Study Notes: A Nanobody on a DUF2442 Domain

The surface in question is a mixed one. A helix offers acidic and aromatic side chains, neighbouring strands add more acid and some grease, and loops contribute histidines and a leucine. It belongs to a DUF2442 domain-containing protein from an unclassified Flavobacterium, and the binder is a nanobody. Every structure and every ranking here comes from a computer model; none has been measured in the laboratory.

Target sequence: MLLKVNKILGISAFAVLCEMNNGAKRKIEILPLLTNHKHLKGIEKLKIKSVFNQVSIGLMGELYWKNIIISKSAEILDYDISPEFIYYNGVPID
Starting nanobody: QVQLVESGGGLVQAGDSLRLSCAASGLIFINYVMGWFRQAPGREREFVASINALSGYTYGTDSVKGRFAISRDNAKNTMYLQMNSLKPEDTAVYYCAAKSLAGITKIYEYWGQGTQVTVSS

Structure prediction before any mutation:
Amino acid sequence: MLLKVNKILGISAFAVLCEMNNGAKRKIEILPLLTNHKHLKGIEKLKIKSVFNQVSIGLMGELYWKNIIISKSAEILDYDISPEFIYYNGVPID
Amino acid sequence: QVQLVESGGGLVQAGDSLRLSCAASGLIFINYVMGWFRQAPGREREFVASINALSGYTYGTDSVKGRFAISRDNAKNTMYLQMNSLKPEDTAVYYCAAKSLAGITKIYEYWGQGTQVTVSS
Repeated sequence: MLLKVNKILGISAFAVLCEMNNGAKRKIEILPLLTNHKHLKGIEKLKIKSVFNQVSIGLMGELYWKNIIISKSAEILDYDISPEFIYYNGVPID
Repeated sequence: QVQLVESGGGLVQAGDSLRLSCAASGLIFINYVMGWFRQAPGREREFVASINALSGYTYGTDSVKGRFAISRDNAKNTMYLQMNSLKPEDTAVYYCAAKSLAGITKIYEYWGQGTQVTVSS
């Protein structure tokens, strides 16, 4: 079964609570990820609460935030987190 | 600074085998899908195979199915491509690439310099 986020259970304190399509529940904290993503221009927008709260589930079951990253060619890109990352690196809840 | 360094290329005869390696540094290896691409003279770079970071699922293009096997050793920060039953059509520069599981997950962000594989008939 290809892992996907089924639904967002909640958003709090720069964390997203997810239910996966295999029934697992995960909390993914974003602030620690930002230390590994300092090279991504625009990443600081995720520290704005109103921006963070706009997280969505993409067509491939990923979590994403629209229009966060500015590429070197000045293209505007989404910041996203794969279901595999969420499942294996997220904190189990319940 | 992220570096991807390929090795193991060379000149071989049709039907031979080669094993390519990609050593990665400057990244948290288990947070990346690793992939092999190749580019023959006058052609566009094409996808060969990829391997997911934690699940270990592998994907490969049809033209190499059954002949090439991708693997990774997360303890050594190294990915491999075992190439068997090589054909002249496999002649190309082979590139190692890395795609993040978090960040911009839809593109291969980092690329190696490539290693030449030449298969003579």

Residues are numbered sequentially along each chain. In the starting model, the nanobody's second loop (CDR2) lies by the target's Glu84 and Tyr88, while its long third loop (CDR3) runs past Phe85, Ser82, Asp80, Leu77 and Glu62 to His39. Asn31, in the first loop (CDR1), rests on Phe85. Each round tests substitutions against the reference, meaning the best design so far.

1. Problem: Valine in place of Ile28, histidine in place of Leu54 and phenylalanine in place of Leu101 are made together. Ile28 (CDR1) only brushes the target's Asn36. Leu54 (CDR2) hydrogen-bonds Glu84 through its backbone and rests on Tyr88. Leu101 (CDR3) holds Ser82 by backbone hydrogen bonds and covers Glu84 and Phe85. How does the trio fare?
Solution: It falls far behind the reference in the prediction, so the reference stands. His54 and Phe101 keep their predecessors' contacts and even add some, but Val28 has no lasting contact. Elsewhere, Ala53 loses its backbone bond to Glu84, and Lys106 loses its salt bridges to Glu62 and Asp80. Those losses may explain the drop, though no single substitution can be blamed.

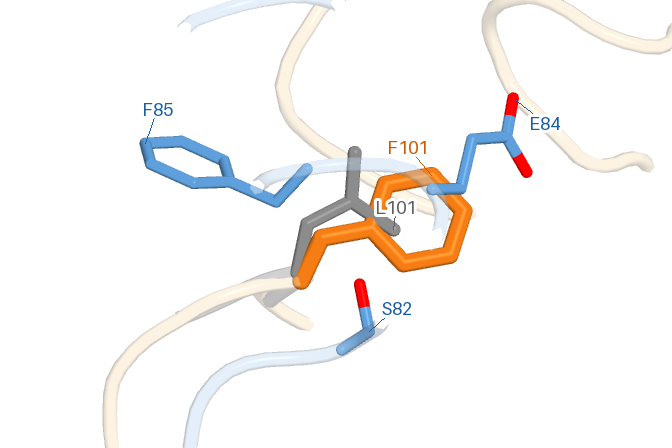
Phenylalanine in place of Leu101 near the target's Ser82, Glu84 and Phe85, with the old side chain gray, the new one orange and the target's residues blue. In every panel, a dashed line is a polar contact in that particular model; a bond that most other predictions lack is treated as absent in the text.

2. Problem: Lysine replaces Ala53 (CDR2), histidine replaces Ile104 and alanine replaces Lys106 (both CDR3). Ala53 makes a backbone hydrogen bond to Glu84, Ile104 sits on Leu40 and Leu77, and Lys106 forms salt bridges with Glu62 and Asp80. What does the model make of the set?
Solution: It ranks much worse, and the reference is unchanged. The model cannot place this variant reliably, so there are no new contacts to read. One likely contributor is histidine's polarity, a poor match for the greasy Leu40 and Leu77, but the three effects cannot be separated.

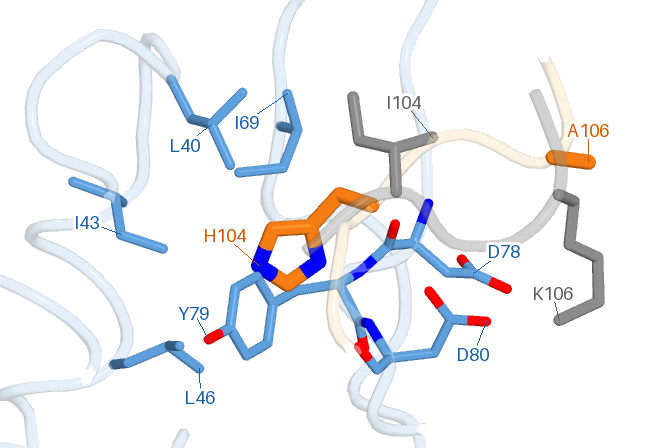
Histidine in place of Ile104 and alanine in place of Lys106, laid onto the earlier design's pose, near target residues including Leu40, Ile69 and Asp80.

3. Problem: Proline in place of Ala102 is the only substitution. Ala102, in CDR3, hydrogen-bonds the target's His37 through its backbone and packs against Ile81 and Phe85. Does proline serve here?
Solution: The variant is much less likely to bind, by the model, and alanine remains. No dependable placement emerges, so the new contacts are unknown. Proline's rigid ring restricts the backbone, which probably suits this loop badly, since it holds the target largely through backbone bonds.

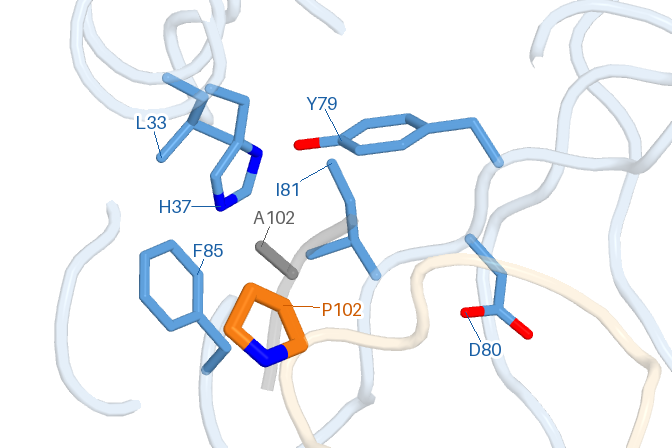
Proline in place of Ala102 near target residues including His37, Ile81 and Phe85.

4. Problem: Lysine in place of Ala53, threonine in place of Ser55 and tyrosine in place of Leu101 arrive together. Ala53 and Ser55, both in CDR2, each make a backbone hydrogen bond to Glu84; Leu101 holds Ser82 and covers Glu84 and Phe85. Better or worse?
Solution: The variant underperforms the reference in silico, by a clear but not extreme margin, and is dropped. Tyr101 reproduces all of leucine's contacts. Lys53 finds no stable partner, and Thr55 leans on Glu84 without the backbone bond. Leu54 also loses its backbone bond to Glu84, though it gains packing on Phe85, and Asn52 gains a hydrogen bond to Glu84. That one new bond probably does not repay the three lost.

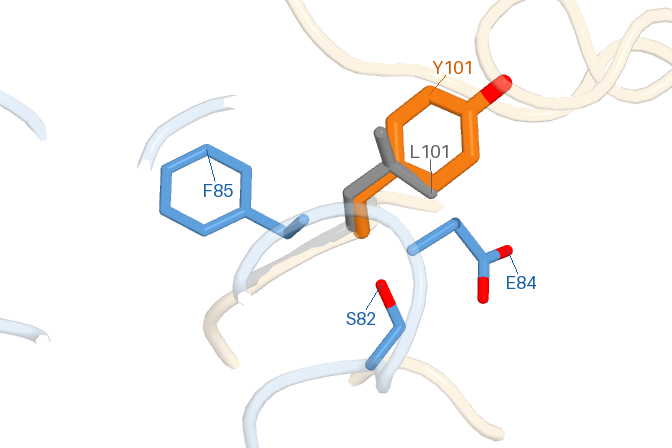
Tyrosine in place of Leu101 near the target's Ser82, Glu84 and Phe85.

5. Problem: Isoleucine replaces Asn31 (CDR1) and tyrosine replaces Thr105 (CDR3). Asn31 rests on Phe85, while Thr105 both hydrogen-bonds and packs against Asp80. What follows?
Solution: The pair is predicted to destabilize the complex strongly, and the reference carries on. The model gives no trustworthy arrangement. Tyrosine is far larger than threonine and may not fit so close to Asp80, but isoleucine's share is unknown.

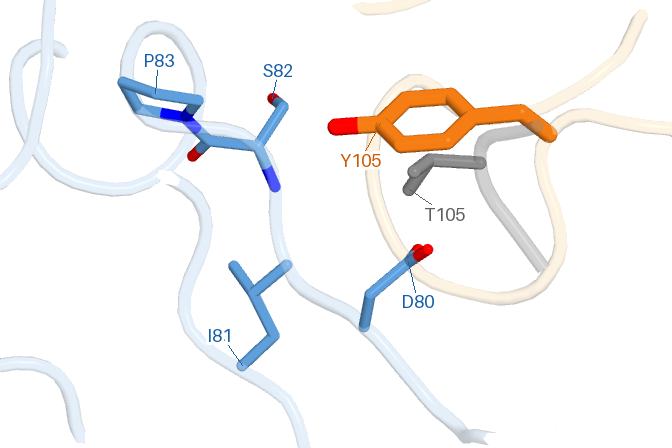
Tyrosine in place of Thr105 near the target's Asp80, Ile81, Ser82 and Pro83.

6. Problem: Isoleucine in place of Gly103 and histidine in place of Tyr110 both fall in CDR3. Gly103 pairs backbone to backbone with Asp80, and Tyr110 hydrogen-bonds His39. Can the loop take both?
Solution: By the model it cannot; the variant ranks far behind, and neither substitution is kept. Its placement is too uncertain to list contacts. Isoleucine brings bulk where glycine has no side chain, which may crowd the pairing with Asp80, although the histidine was not tested separately.

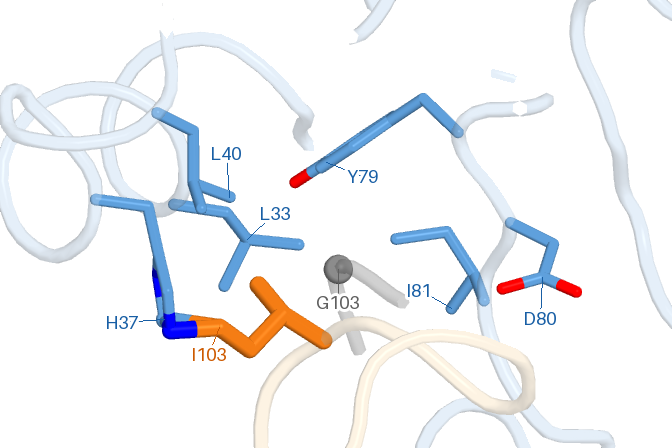
Isoleucine in place of Gly103 near target residues including His37, Leu40 and Asp80.

7. Problem: Aspartate in place of Glu109 stands alone. Glu109, towards the end of CDR3, hydrogen-bonds the target's His39. The charge is the same and the side chain shorter. Does that matter?
Solution: The variant comes out behind in the prediction, and glutamate stays. Asp109 makes no lasting contact with the target, and Ala53 also loses its backbone bond to Glu84. The likely reason is reach: aspartate is one carbon shorter.

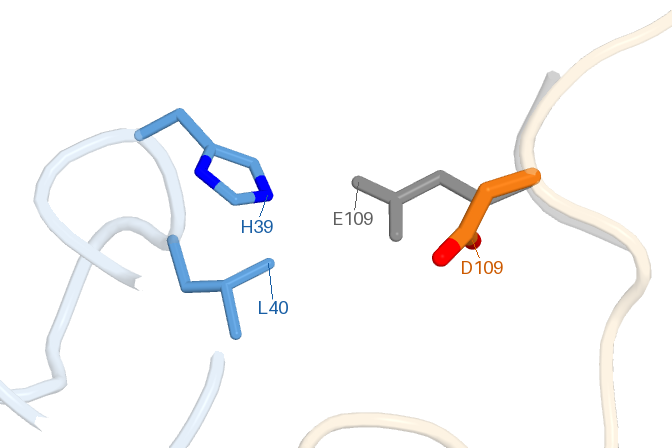
Aspartate in place of Glu109 near the target's His39 and Leu40.

8. Problem: Histidine in place of Leu54 is now tried by itself. Leu54 makes a backbone hydrogen bond to Glu84 and packs on Tyr88. What does histidine change?
Solution: This variant outperforms the reference in silico and becomes the new reference, carrying His54 forward. His54 keeps the backbone bond and the packing on Tyr88, and now packs on Glu84 too, while Ala53 loses its own bond to Glu84. Histidine can carry positive charge, which plausibly suits a place beside an acid better than leucine does.

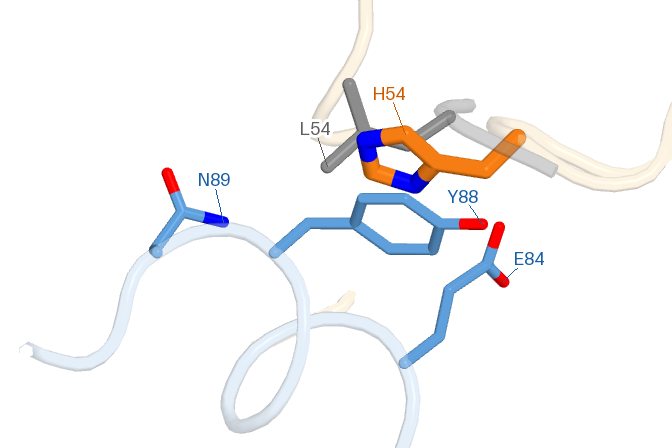
Histidine in place of Leu54 near the target's Glu84, Tyr88 and Asn89.

9. Problem: Serine replaces Leu101 and asparagine replaces Thr105, both in CDR3. Leu101 holds Ser82 through its backbone and packs on Ser82, Glu84 and Phe85; Thr105 hydrogen-bonds and packs against Asp80. How does the pair rank?
Solution: Far worse than the reference, which keeps both original residues. No reliable placement is available. Serine is small and polar, so it probably gives up leucine's greasy cover over Phe85; what asparagine does cannot be isolated.

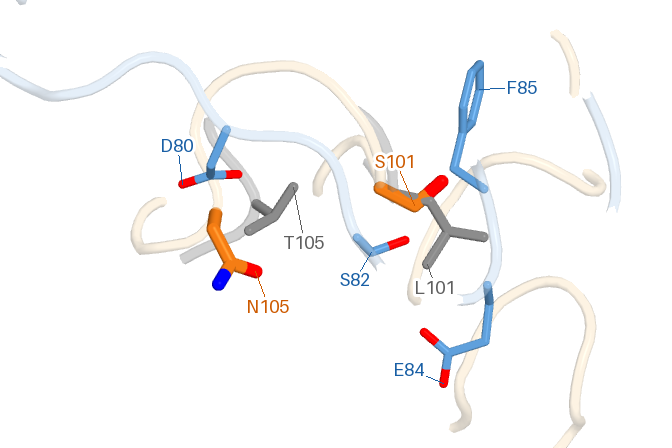
Serine in place of Leu101 and asparagine in place of Thr105 near the target's Asp80, Ser82, Glu84 and Phe85.

10. Problem: Proline in place of Asn31 joins asparagine in place of Ile104. Asn31 now packs on Phe85 and hydrogen-bonds Asn89, and Ile104 sits among Leu40, Ile69 and Leu77. Is the complex helped or harmed?
Solution: It is predicted to be strongly destabilized, and the reference holds. Pro31 still rests on Phe85 but loses the bond to Asn89. Asn104 makes only faint contact with the three greasy residues and Asp80. A polar side chain in greasy surroundings is a reasonable suspect, though both changes may contribute.

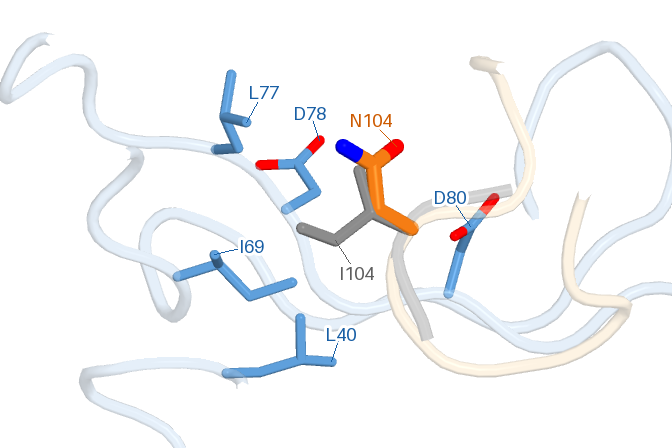
Asparagine in place of Ile104 near the target's Leu40, Ile69, Leu77, Asp78 and Asp80.

11. Problem: Glutamine replaces His54, tyrosine replaces Leu101 and leucine replaces Ala102. His54 bonds to Glu84 through its backbone and packs on Glu84 and Tyr88; Leu101 covers Ser82, Glu84 and Phe85 as well as bonding to Ser82; Ala102 bonds to His37 and packs on Ile81 and Phe85. What is the verdict?
Solution: The trio is far less likely to bind, by the model, and none of it is retained. The model does not settle on a placement, so the contacts offer no explanation, and the blame cannot be divided among the three.

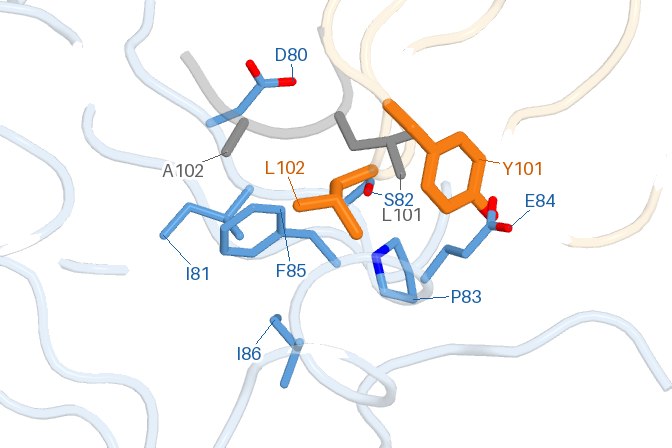
Tyrosine in place of Leu101 and leucine in place of Ala102, laid onto the earlier design's pose, near target residues including Ile81, Ser82 and Phe85.

12. Problem: Arginine replaces Tyr57 (CDR2), while proline replaces Ser100 and phenylalanine replaces Ala102 (both CDR3). Tyr57 and Ser100 have no lasting contact with the target; Ala102 has its backbone bond to His37 and its packing on Ile81 and Phe85. Where does this leave the design?
Solution: It ranks better, and all three substitutions pass into the new reference. Phe102 gives up the bond to His37 but packs on Leu33, Asn36, His37, Ile81 and Phe85. Arg57 lightly touches Met1 and Leu2, and Pro100 touches nothing lasting. Ala53 regains its bond to Glu84, while Asn31 loses its contacts with Phe85 and Asn89, and Leu101 its packing on Ser82. Phenylalanine's larger greasy surface is a plausible source of the gain, but the trio was not split.

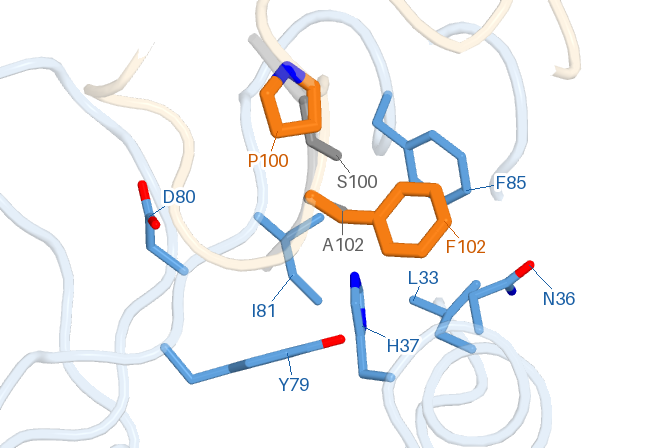
Phenylalanine in place of Ala102 and proline in place of Ser100 near target residues including Leu33, His37, Ile81 and Phe85.

13. Problem: Isoleucine in place of Val33 (CDR1), tyrosine in place of His54 and valine in place of Ile107 (CDR3) come as a set. Val33 grazes Glu84, and Ile107 has no lasting contact. His54 bonds to Glu84 through its backbone, packs on Glu84 and Tyr88, and hydrogen-bonds Asn89. Does the set help?
Solution: No; it drops far behind the reference, which is kept. Tyr54 retains only the packing on Tyr88, and neither Ile33 nor Val107 holds a stable contact. Ala53 loses its bond to Glu84, and a regained salt bridge from Lys106 to Asp80 does not compensate. Tyrosine, unlike histidine, brings no positive charge to Glu84, which may matter.

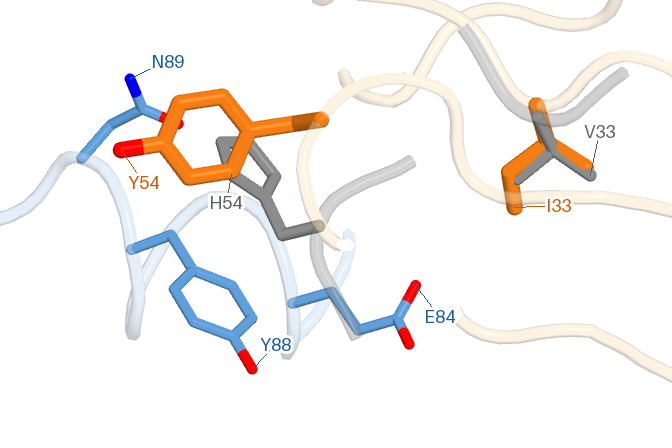
Tyrosine in place of His54 and isoleucine in place of Val33 near the target's Glu84, Tyr88 and Asn89.

14. Problem: Phenylalanine in place of Leu101 is paired with proline in place of Ile104. Leu101 bonds to Ser82 through its backbone and packs on Glu84 and Phe85; Ile104 now packs on Leu77. How does CDR3 respond?
Solution: The pair comes out far behind in the prediction, and the reference is untouched. Its placement is not dependable. Rigid proline may disturb the loop between Gly103 and Thr105, which both bond to Asp80, but phenylalanine's part remains open.

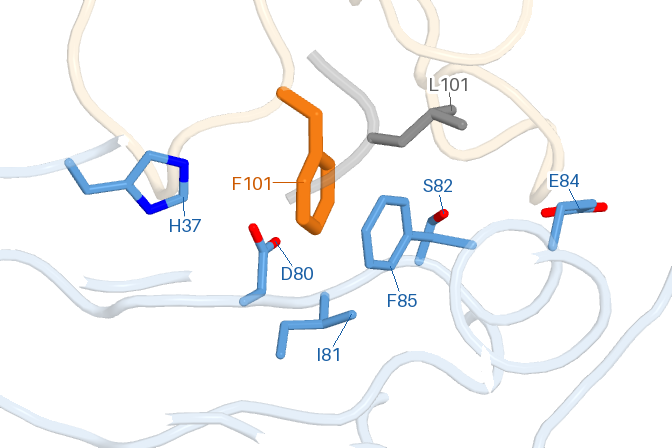
Phenylalanine in place of Leu101 near target residues including Ser82, Glu84 and Phe85.

15. Problem: Arginine in place of Lys106 is the sole substitution. In the current reference, Lys106 has no lasting contact with the target. Does swapping one positive side chain for another change anything?
Solution: The two designs rank about level, so lysine stays. Arg106 forms a salt bridge with Glu62, and Arg57 settles onto Leu2, yet the ranking hardly moves. Since both residues are positively charged, near-equivalence is unsurprising.

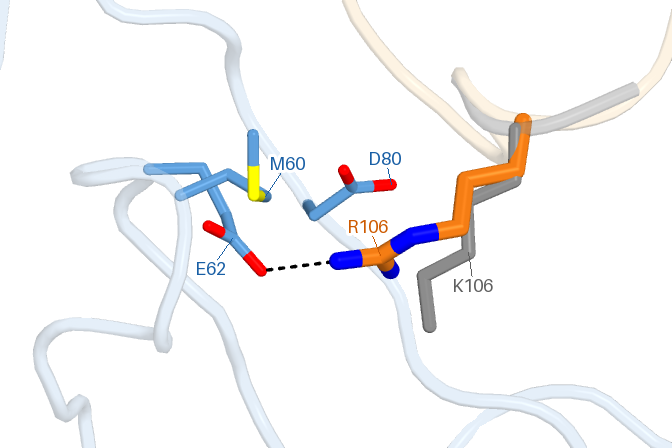
Arginine in place of Lys106 near the target's Met60, Glu62 and Asp80.

16. Problem: Phenylalanine replaces Asn52 and proline replaces Ala53, side by side in CDR2. Asn52 packs on Glu84, and Ala53 makes its backbone hydrogen bond to the same residue. What happens at this corner?
Solution: The complex is predicted to be stabilized, and both substitutions join the reference. Phe52 still packs on Glu84, while Pro53 only grazes it and loses the bond. Nearby, Ser55 gains a hydrogen bond to Glu84 and packing on Tyr88, and Arg57 packs on Leu2. These gains may outweigh the lost bond, but the contacts do not show which substitution is responsible.

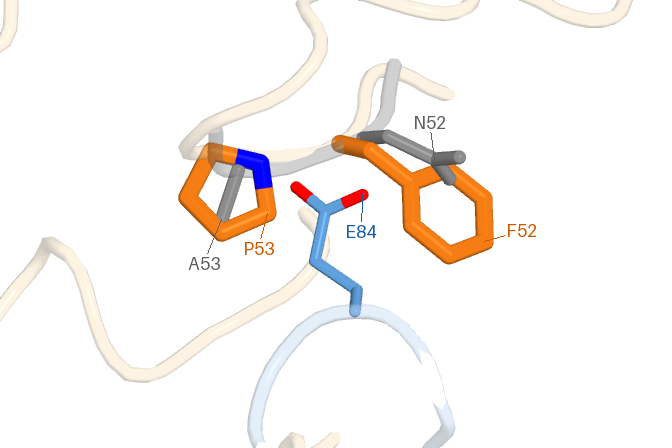
Phenylalanine in place of Asn52 and proline in place of Ala53 near the target's Glu84.

17. Problem: Serine in place of Thr105 is made alone. Thr105 hydrogen-bonds Asp80, through its backbone and otherwise, and packs against it. Serine keeps the hydroxyl and drops a methyl group. Is the hydroxyl enough?
Solution: Not in the model, which ranks the variant far worse, so threonine stays. Ser105 keeps the hydrogen bonds but loses the packing on Asp80, and Ser55 loses its packing on Tyr88. The missing methyl probably matters, although the drop is larger than these contacts alone would suggest.

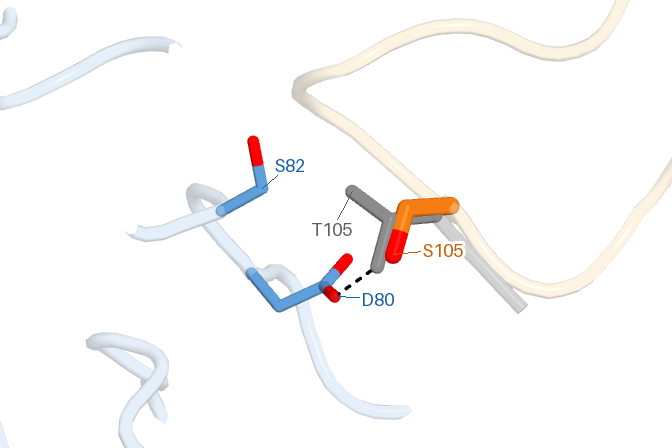
Serine in place of Thr105 near the target's Asp80 and Ser82.

18. Problem: Asparagine in place of Phe52, leucine in place of His54 and alanine in place of Phe102 restore three starting residues at once. Phe52 packs on Glu84; His54 contacts Glu84, Tyr88 and Asn89; Phe102 covers Leu33, Asn36, His37, Ile81 and Phe85. Does the design hold up without them?
Solution: It ranks far worse, and the reference survives. Asn52 just grazes Glu84, and Leu54 packs on Glu84 and Tyr88 without hydrogen bonds. Ala102 recovers the His37 bond but covers only Ile81 and Phe85. Ser55 loses its ties to Glu84 and Tyr88, while Asn31 regains Phe85 and Glu109 regains His39. The lost aromatic surface probably contributes, though the three reversals are not separated.

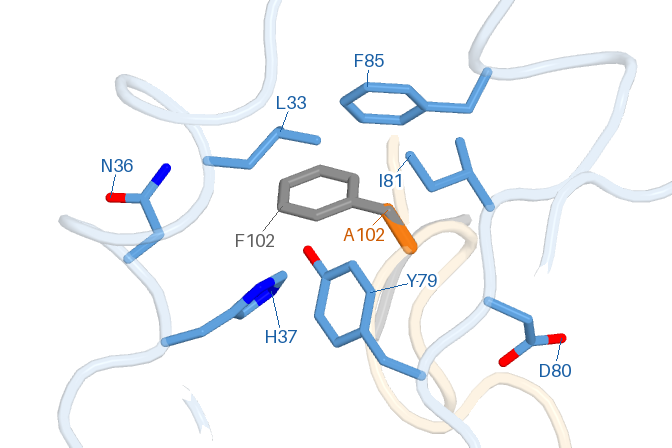
Alanine in place of Phe102 near target residues including Leu33, His37, Ile81 and Phe85.

The best design overall is the reference set in round 16. It differs from the start by Phe52, Pro53, His54, Arg57, Pro100 and Phe102, and is predicted to be far better than the starting nanobody.

Final nanobody: QVQLVESGGGLVQAGDSLRLSCAASGLIFINYVMGWFRQAPGREREFVASIFPHSGRTYGTDSVKGRFAISRDNAKNTMYLQMNSLKPEDTAVYYCAAKPLFGITKIYEYWGQGTQVTVSS

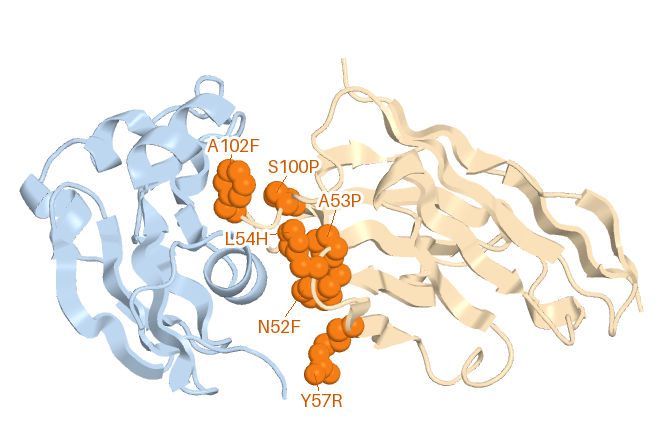
The whole final complex, with the target pale blue, the binder pale orange and the side chains that differ from the start shown as orange spheres.

What does this target want from a binder? The predictions favor a CDR3 that stays close to its original form. Gly103 and Thr105 both hold the target's Asp80. Thr105 is the firmer lesson, because serine alone costs a great deal; the case for glycine rests on one paired substitution. Position 101 favors leucine over Ser82, Glu84 and Phe85: phenylalanine, tyrosine and serine all rank worse, though always in company. Position 104 favors a greasy side chain near Ile69 and Leu77, and histidine, asparagine and proline are best avoided, with the same caution.

Position 102 appears to reward a large aromatic residue against Leu33, Ile81 and Phe85, while proline there is a clear loss on its own. Position 106 accepts either lysine or arginine, facing Glu62 and Asp80; removing the charge looks risky, but was tried only alongside other changes. At position 109, glutamate is favored over the shorter aspartate.

In CDR2, histidine at 54 has the clearest support, beating leucine in a direct comparison beside Glu84 and Tyr88. Phe52 with Pro53 is favored as a pair, and Ser55 adds hydrogen bonds to Glu84. Arg57 reaches Met1 and Leu2 in the final model, but its own value, like that of Pro100, was never isolated.